# A Nanobody Against a PIN Domain Nuclease from Bacteroidota

Target nuclease: MEIICLDTSVLVEYYRSKDKSKSFWFALSMKYQFNIPAVVKYEILRGDKKKDKFWINIFEYISILPFDTECAEIASEIYQLLKGKNQLVGSDDIMIAATAKKNKLKIATVNSEHFYRIEGIKIISPKDLNL

Starting nanobody, numbered sequentially rather than by an antibody scheme: QVQLQESGGGLVQAGGSLRLSCAASGHTISYFGMGWFRQAPGKEREFVGAISRRGDSTSYADSVKDRFTISRDNAKNTVYLEMNNLKPEDTAVYYCAATFILPRPPKAEELYDYWGQGTQVTVSS

Structure prediction before any mutation:
Amino acid sequence: MEIICLDTSVLVEYYRSKDKSKSFWFALSMKYQFNIPAVVKYEILRGDKKKDKFWINIFEYISILPFDTECAEIASEIYQLLKGKNQLVGSDDIMIAATAKKNKLKIATVNSEHFYRIEGIKIISPKDLNL
Amino acid sequence: QVQLQESGGGLVQAGGSLRLSCAASGHTISYFGMGWFRQAPGKEREFVGAISRRGDSTSYADSVKDRFTISRDNAKNTVYLEMNNLKPEDTAVYYCAATFILPRPPKAEELYDYWGQGTQVTVSS
């Protein structure tokens, strides 16, 4: 099965879903395997004040993609291109995109507007799965 | 919603055998990794064993290895726990649980999304 990157929005949508079988992450799991950018883990954990055991355990079972020096170079290129077009997005989104781009992986997100302006990455959204 | 219903619990003598069933409704079990957990009085719920979504991989707690077997029957939308050579320390409420997103079901109960109500197993000496 193809490996893809998960954006924070996918994990959060799953966590908050009352019916997990209707979540975007569940639908993705029928077709894909997953990696999680380290920046996504950071975003989840900084907001997890109660230290929910779900988050502690899930990061042991899904591969985490590091944000290394090559990711930093790619993120800087993305930043410069977006700034030049007056289309900057959040710093975390740029770093997530750089991680996916370095690893040649698609990004799954419920917030496709955060990523669609970034050249050289492919997006999977709920619409792409008819959700 | 996925709904899980355990059955087959009861009283059994030490050394005996028992088979638990976990019937699923709301979805086919082919979408889920399935796990069995148990909770003895006054103790934390513990992992017993799990079977992958495709049934190609199983795992067991050390305490039940070689005595317990998990299987699945997709035609009946049911998962089984066959328990052999039962011991008094196997006395517990047994829970069936389902997980969606991991191809290999984990030992951590927090990663299971749906749970049955449990069935009592009592092993007398």

All structures and binding effects described here are computed estimates that await experimental confirmation.

## CDR3 along the target's helices

For I101V, the predicted direction of binding was upward, and this became the working design. The binder's Ile101, in CDR3, had packed against target Tyr14 and Trp25; valine kept Trp25 and met Ser29 in place of Tyr14. Being one carbon shorter, it may have settled more easily against the helix.

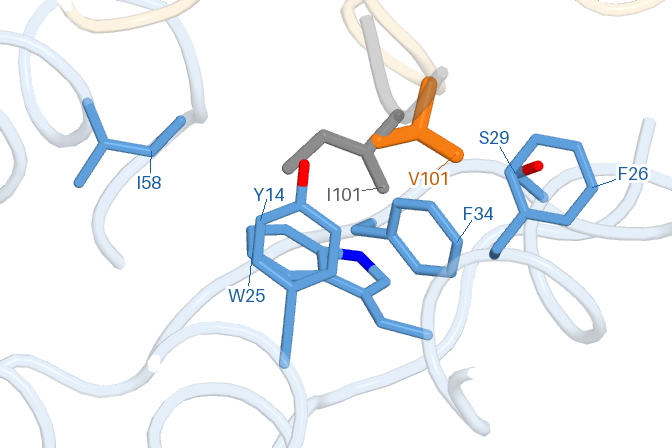
I101V near target Tyr14, Trp25 and Ser29, with the old side chain gray, the new one orange and target residues blue. In every panel, a dashed line is a polar contact in that particular model; a bond that most other predictions lack is treated as absent in the text.

The P103M/R104L mutant showed diminished binding in the model and was set aside. Binder Pro103 had rested on target Tyr61, whereas methionine lay against Gln33. Binder Arg104 had hydrogen-bonded to the backbone of target Glu60, which a leucine side chain cannot do, and Leu104 only grazed Tyr61. Either change could have been responsible.

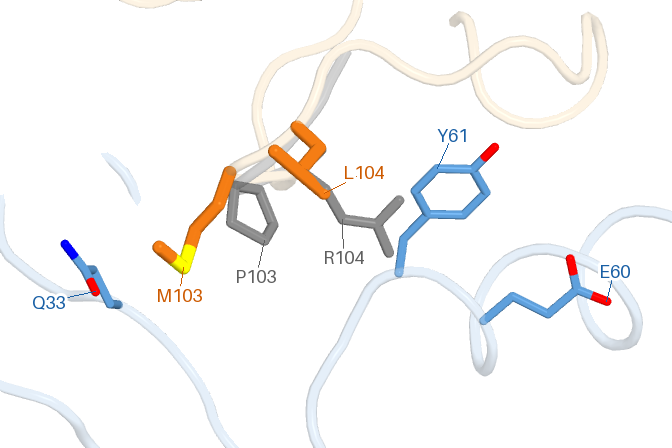
P103M/R104L with target Gln33, Glu60 and Tyr61.

When R104F/E110G was introduced, the computed outcome was a steep decline, and the pair was dropped. No reliable bound arrangement emerged. Besides removing the Arg104 hydrogen bond, it took away binder Glu110, which had packed against target Lys53 and hydrogen-bonded to Asn57. Glycine could supply neither side-chain interaction and may also have loosened the loop.

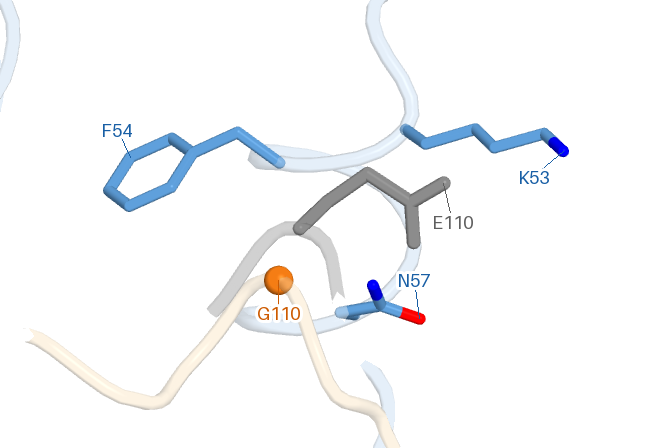
E110G with target Lys53, Phe54 and Asn57.

With V101W/P105W, predicted binding weakened sharply, and the working design stood. Binder Val101 had fitted against target Trp25 and Ser29, while Pro105 had only brushed Tyr61. The mutant could not be placed with confidence, so any explanation is tentative: two large indole rings may have crowded the interface, or the loop may have needed its proline.

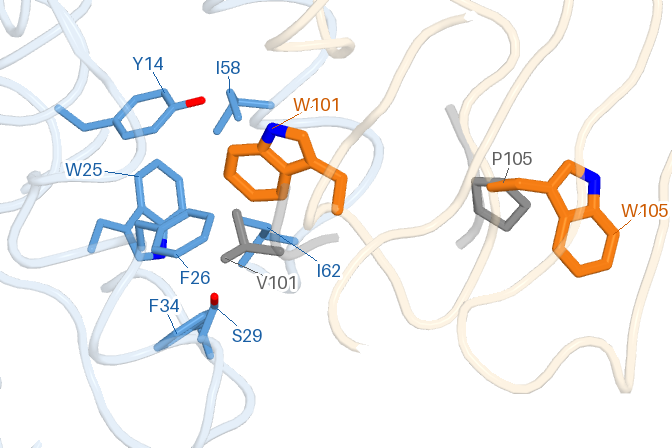
V101W/P105W with target Tyr14, Trp25, Ser29 and Ile62.

R104Q/L111F appeared to make the nanobody a far weaker binder in the calculation, and it too was discarded. Binder Leu111 had nestled among target Phe54, Asn57, Ile58 and Tyr61, where a rigid aromatic ring might not fit. However, the arginine that bonded to target Glu60 was replaced at the same time, and the modelled complex was too uncertain to separate the effects.

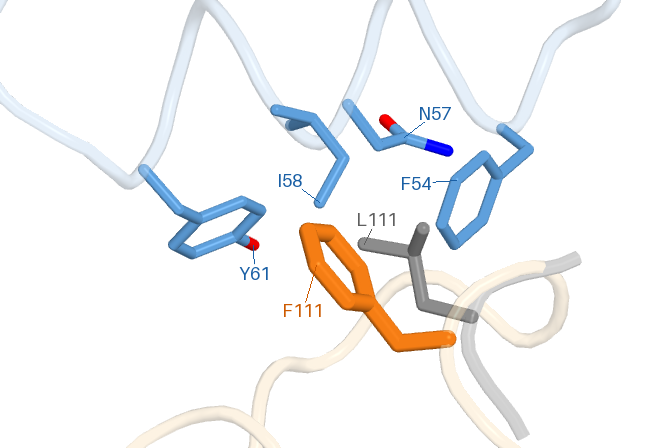
L111F with target Phe54, Asn57, Ile58 and Tyr61.

## The surfaces around target Phe26 and Tyr61

For F32L/D56G/L102F/P106V, predicted binding moved upward, and all four substitutions entered the working design. Their partners did not change. In the binder, Leu32 of CDR1 still packed on target Phe26, Phe102 on Ile58, Tyr61 and Ile62, and Val106 on Tyr61, while position 56 of CDR2 still had no lasting contact.

Elsewhere, binder Arg53 gained a hydrogen bond to target Ser29. That bond, or fuller coverage of a hydrophobic patch by Phe102, may have helped, but no single substitution could be credited.

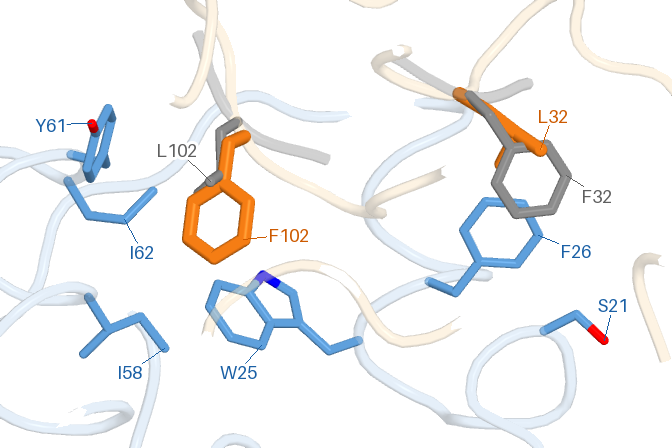
L102F and F32L with target Phe26, Ile58, Tyr61 and Ile62.

The F100W/D113W mutant had reduced predicted binding and was not kept. Binder Trp100 retained the phenylalanine's packing on target Tyr14, Lys20, Ser21 and Phe26, and added a hydrogen bond to Tyr14. Binder Trp113 gave up the aspartate's bond to that same tyrosine, packing instead on Tyr14, Lys20 and Phe54. The contacts did not explain the decline, though two tryptophans sharing neighbors may have been awkward to accommodate.

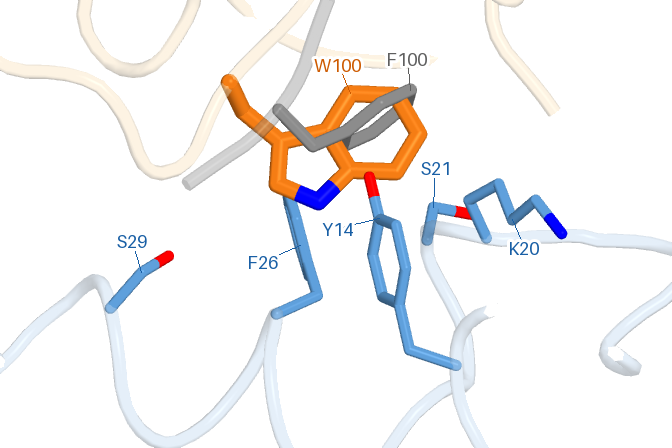
F100W with target Tyr14, Lys20, Ser21 and Phe26.

The next change, R53L/V101P/F102L/P103F, brought a large decline in computed binding and was rejected. Binder Leu53 lost the arginine's hydrogen bonds to target Ser29 and merely skimmed Met1. In CDR3, Pro101 kept Ser29 but left Tyr14 and Trp25, both of which valine had touched in the working design. Leu102 let go of Ile58, and Phe103 lay on Gln33 rather than near Tyr61.

Binder Phe100 also shifted from target Lys20 and Ser21 toward Trp25 and Ser29, and binder Tyr114 bonded to the Ser21 backbone. Together these changes suggested a displaced CDR3 as well as a lost CDR2 anchor.

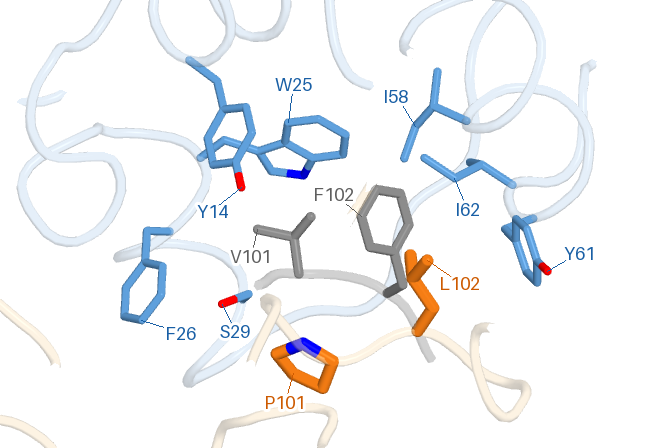
F102L and V101P with target Tyr14, Trp25, Ser29, Ile58 and Tyr61.

With V101L/V106P, modelled binding weakened, so both valines stayed. Binder Leu101 held target Trp25 but exchanged Tyr14 and Ser29 for Tyr61, on which Pro106 packed as valine had. The binder's backbone hydrogen bond to Tyr61 moved from Lys107 to Arg104, and Leu32 lost target Phe26. A longer side chain at 101 or a stiffer backbone at 106 may have changed how the loop sat.

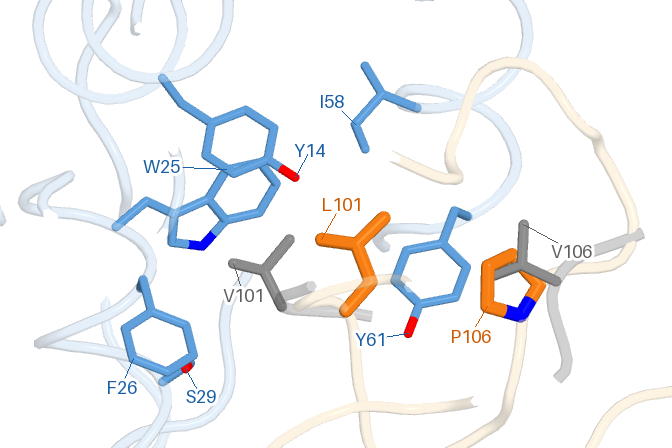
V101L/V106P with target Tyr14, Trp25, Ser29 and Tyr61.

R54G/F100W/L111V/Y114G was predicted to leave the binder much less potent and was not carried forward. Binder Trp100 kept the phenylalanine's partners, but Val111 touched only target Asn57, abandoning Phe54, Ile58 and Tyr61. The glycines removed binder Arg54's slight contact with target Met30 and Tyr114's bond to the Lys20 backbone, and Val101 slipped off Ser29. Valine's short reach at 111 was a plausible cause, although it was not tested alone.

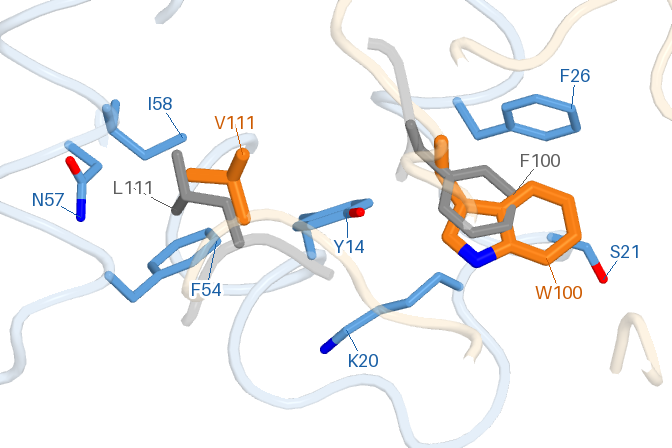
F100W and L111V with target Tyr14, Phe26, Phe54, Asn57 and Ile58.

## The rim near target Lys20 and positions away from the contact

For K107R/D113Q, the computed trend in binding was upward, and the pair joined the working design. Binder Arg107 preserved the hydrogen bond to target Tyr61, as expected for a bond made through the backbone. Gln113 stayed against target Lys20 but lost the aspartate's bond to Tyr14, and binder Phe102 lost Ile62. These losses did not account for the gain, but they suggested that the bond from 113 was dispensable.

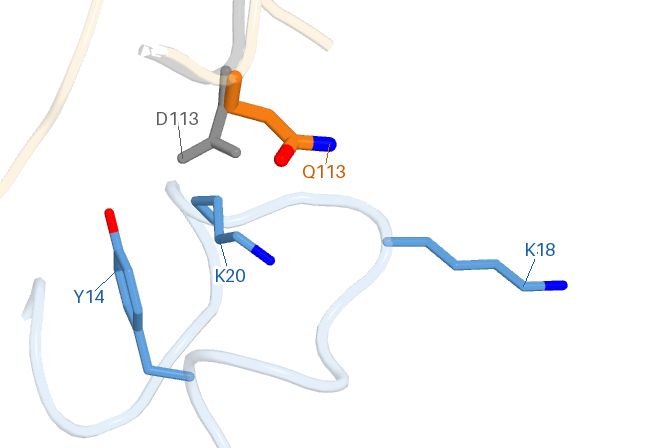
D113Q with target Tyr14, Lys18 and Lys20.

The G55E/Q113G mutant showed enhanced predicted binding and became the working design. Binder position 55, in CDR2, had no persistent contact as either residue, and Gly113 gave up the glutamine's packing on target Lys20. Again the contacts offered no explanation. An indirect effect on loop shape or overall charge was possible.

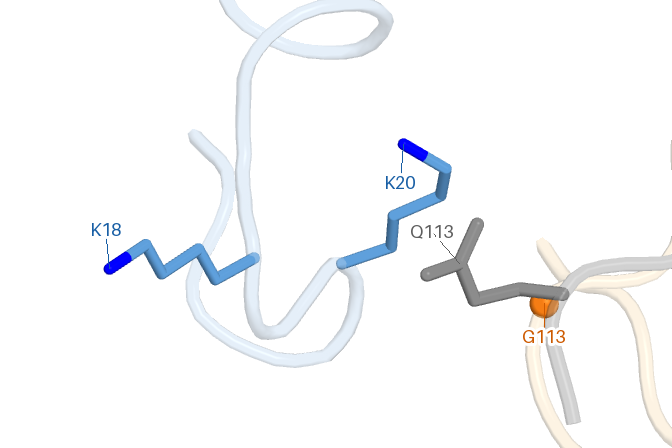
Q113G with target Lys18 and Lys20.

When I29V was made, the computed outcome was essentially no change, and isoleucine was retained. Neither side chain at this CDR1 position of the binder touched the target consistently, so trimming one carbon presumably mattered little to the interface.

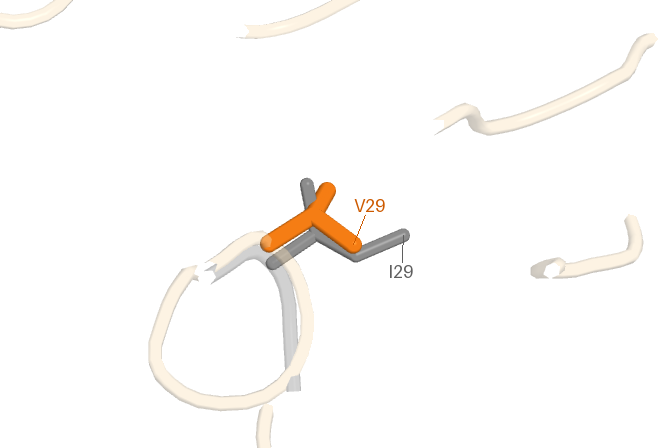
I29V, with no target residue close enough to be drawn.

## The helix bearing target Trp25 and Ser29

With V101I, predicted binding weakened, and valine remained. In the working design, binder Val101 packed on target Tyr14, Trp25, Phe26 and Ser29; isoleucine kept the others but lost Phe26. This single substitution reversed the first and agreed with it: with its neighbors unchanged, the smaller branched side chain seemed the better fit.

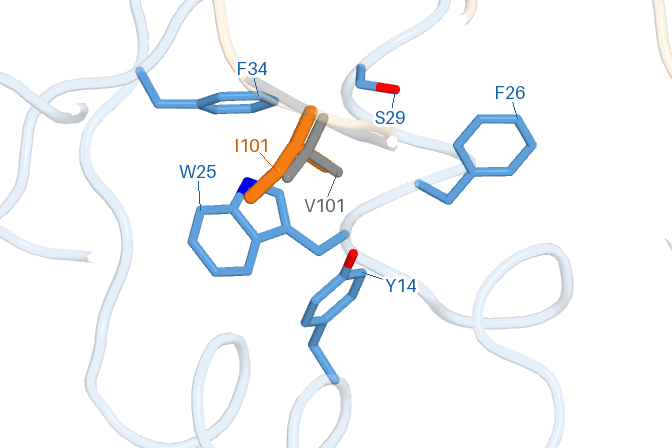
V101I with target Tyr14, Trp25, Phe26 and Ser29.

R53M/R54N rendered the binder far less potent in the prediction and was discarded. Binder Arg53 had packed on target Ser29 and hydrogen-bonded to both its side chain and backbone, while Arg54 had bonded to the Met30 backbone. Met53 made no stable contact, and Asn54 barely reached Met1 and Gln33. Binder Val101 also lost Tyr14 and Phe26. The long, hydrogen-donating arginines may therefore have fastened CDR2 to the target and helped to seat CDR3.

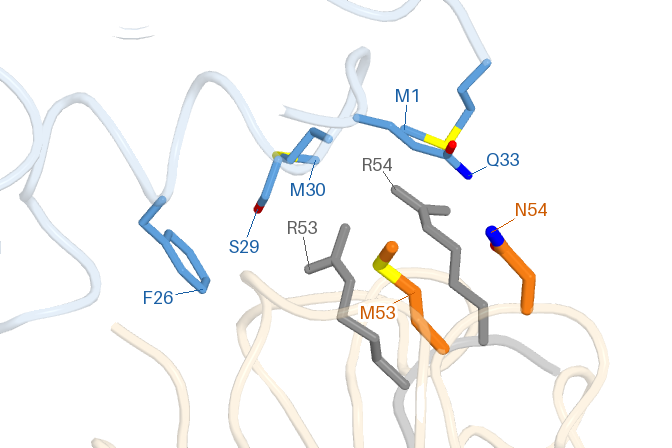
R53M/R54N with target Met1, Ser29, Met30 and Gln33.

For M34V/V101I/F102I/P103F, modelled binding moved in neither direction appreciably, and the working design was unchanged. Binder position 34 stayed out of contact. Ile101 traded target Phe26 and Ser29 for Ile58, Ile102 added Ile62 to Ile58 and Tyr61, and binder Phe100 lost Tyr14. Phe103 spread over target Met1, Ser29, Gln33 and Phe34, where proline had only grazed Tyr61. Since V101I alone had been unfavorable, the accompanying substitutions apparently compensated, perhaps through this new packing.

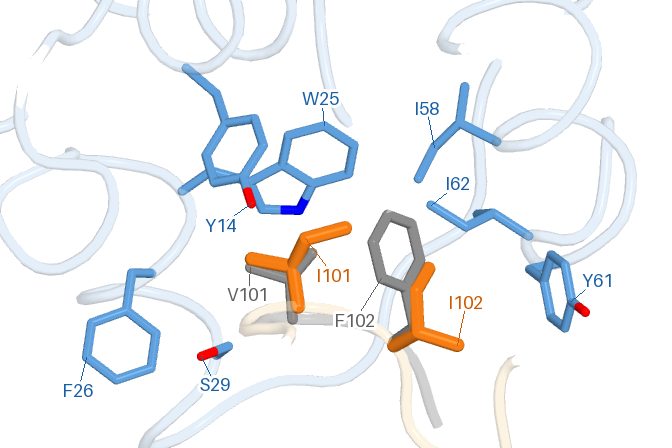
V101I and F102I with target Trp25, Phe26, Ser29, Ile58 and Tyr61.

## The edges of CDR3

The R104L/Y114R mutant had enhanced computed binding and was adopted. Binder Leu104 lost the arginine's bond to the target Glu60 backbone and kept only a glancing contact with Tyr61. Arg114 formed no lasting contact, whereas tyrosine had bonded to target Asp19. The contacts thus left the improvement unexplained. R104L had earlier accompanied a decline, so its effect may have depended on context, or the partner substitutions may have decided both results.

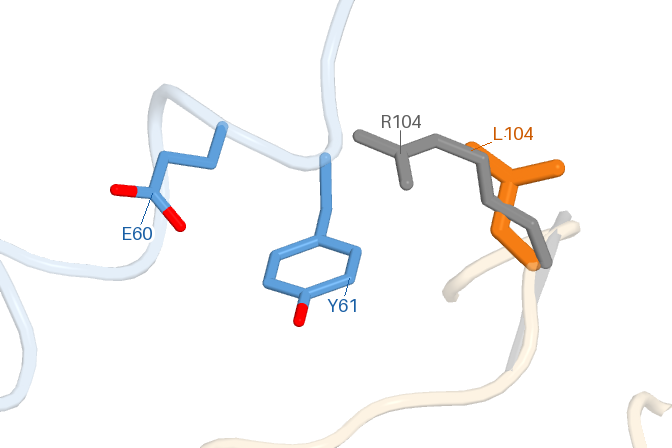
R104L with target Glu60 and Tyr61.

## The interface as a whole

This last working design was the best overall, with a confidently modelled interface and far better predicted binding than the starting nanobody. It carried F32L, G55E, D56G, I101V, L102F, R104L, P106V, K107R, D113G and Y114R.

Its sequence was: QVQLQESGGGLVQAGGSLRLSCAASGHTISYLGMGWFRQAPGKEREFVGAISRREGSTSYADSVKDRFTISRDNAKNTVYLEMNNLKPEDTAVYYCAATFVFPLPVRAEELYGRWGQGTQVTVSS

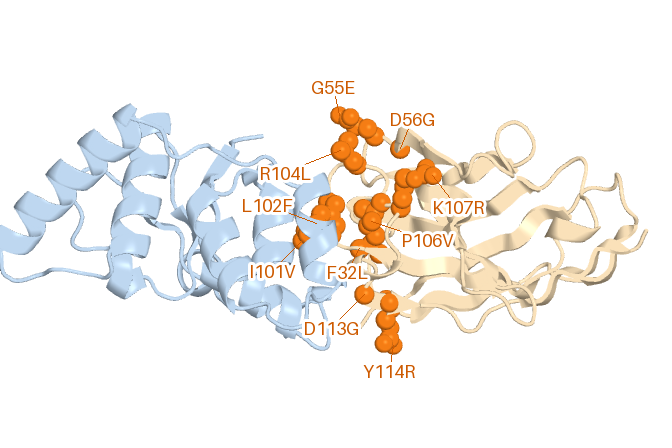
The whole final complex, with the target pale blue, the binder pale orange and side chains that differ from the start as orange spheres.

The predictions favored a hydrophobic CDR3 of well-matched size laid across the target's helices. Binder Phe100 covered target Tyr14, Lys20, Ser21 and Phe26, and a small branched Val101 fitted among Tyr14, Trp25, Phe26 and Ser29; this valine preference had the clearest support from single substitutions. A sizable hydrophobic residue at 102, here phenylalanine, met Trp25, Ile58 and Tyr61. Leu111 lay among Phe54, Asn57, Ile58 and Tyr61, with Val106 and Ala108 alongside. In CDR1, His27 and Leu32 packed on target Phe26, and Tyr31 on Met30.

The favored designs also kept polar links from binder Arg53 to target Ser29, from Glu110 to Asn57, and from the backbone at 107 to Tyr61. Hydrogen bonds from binder positions 104, 113 and 114 could be given up.

The predictions argued against tryptophan at 100, larger residues or proline at 101, resizing Leu111, and removing Arg53 or Glu110, although most of these warnings came from combined substitutions. Fit at the central positions appeared to matter more than adding contacts around the rim.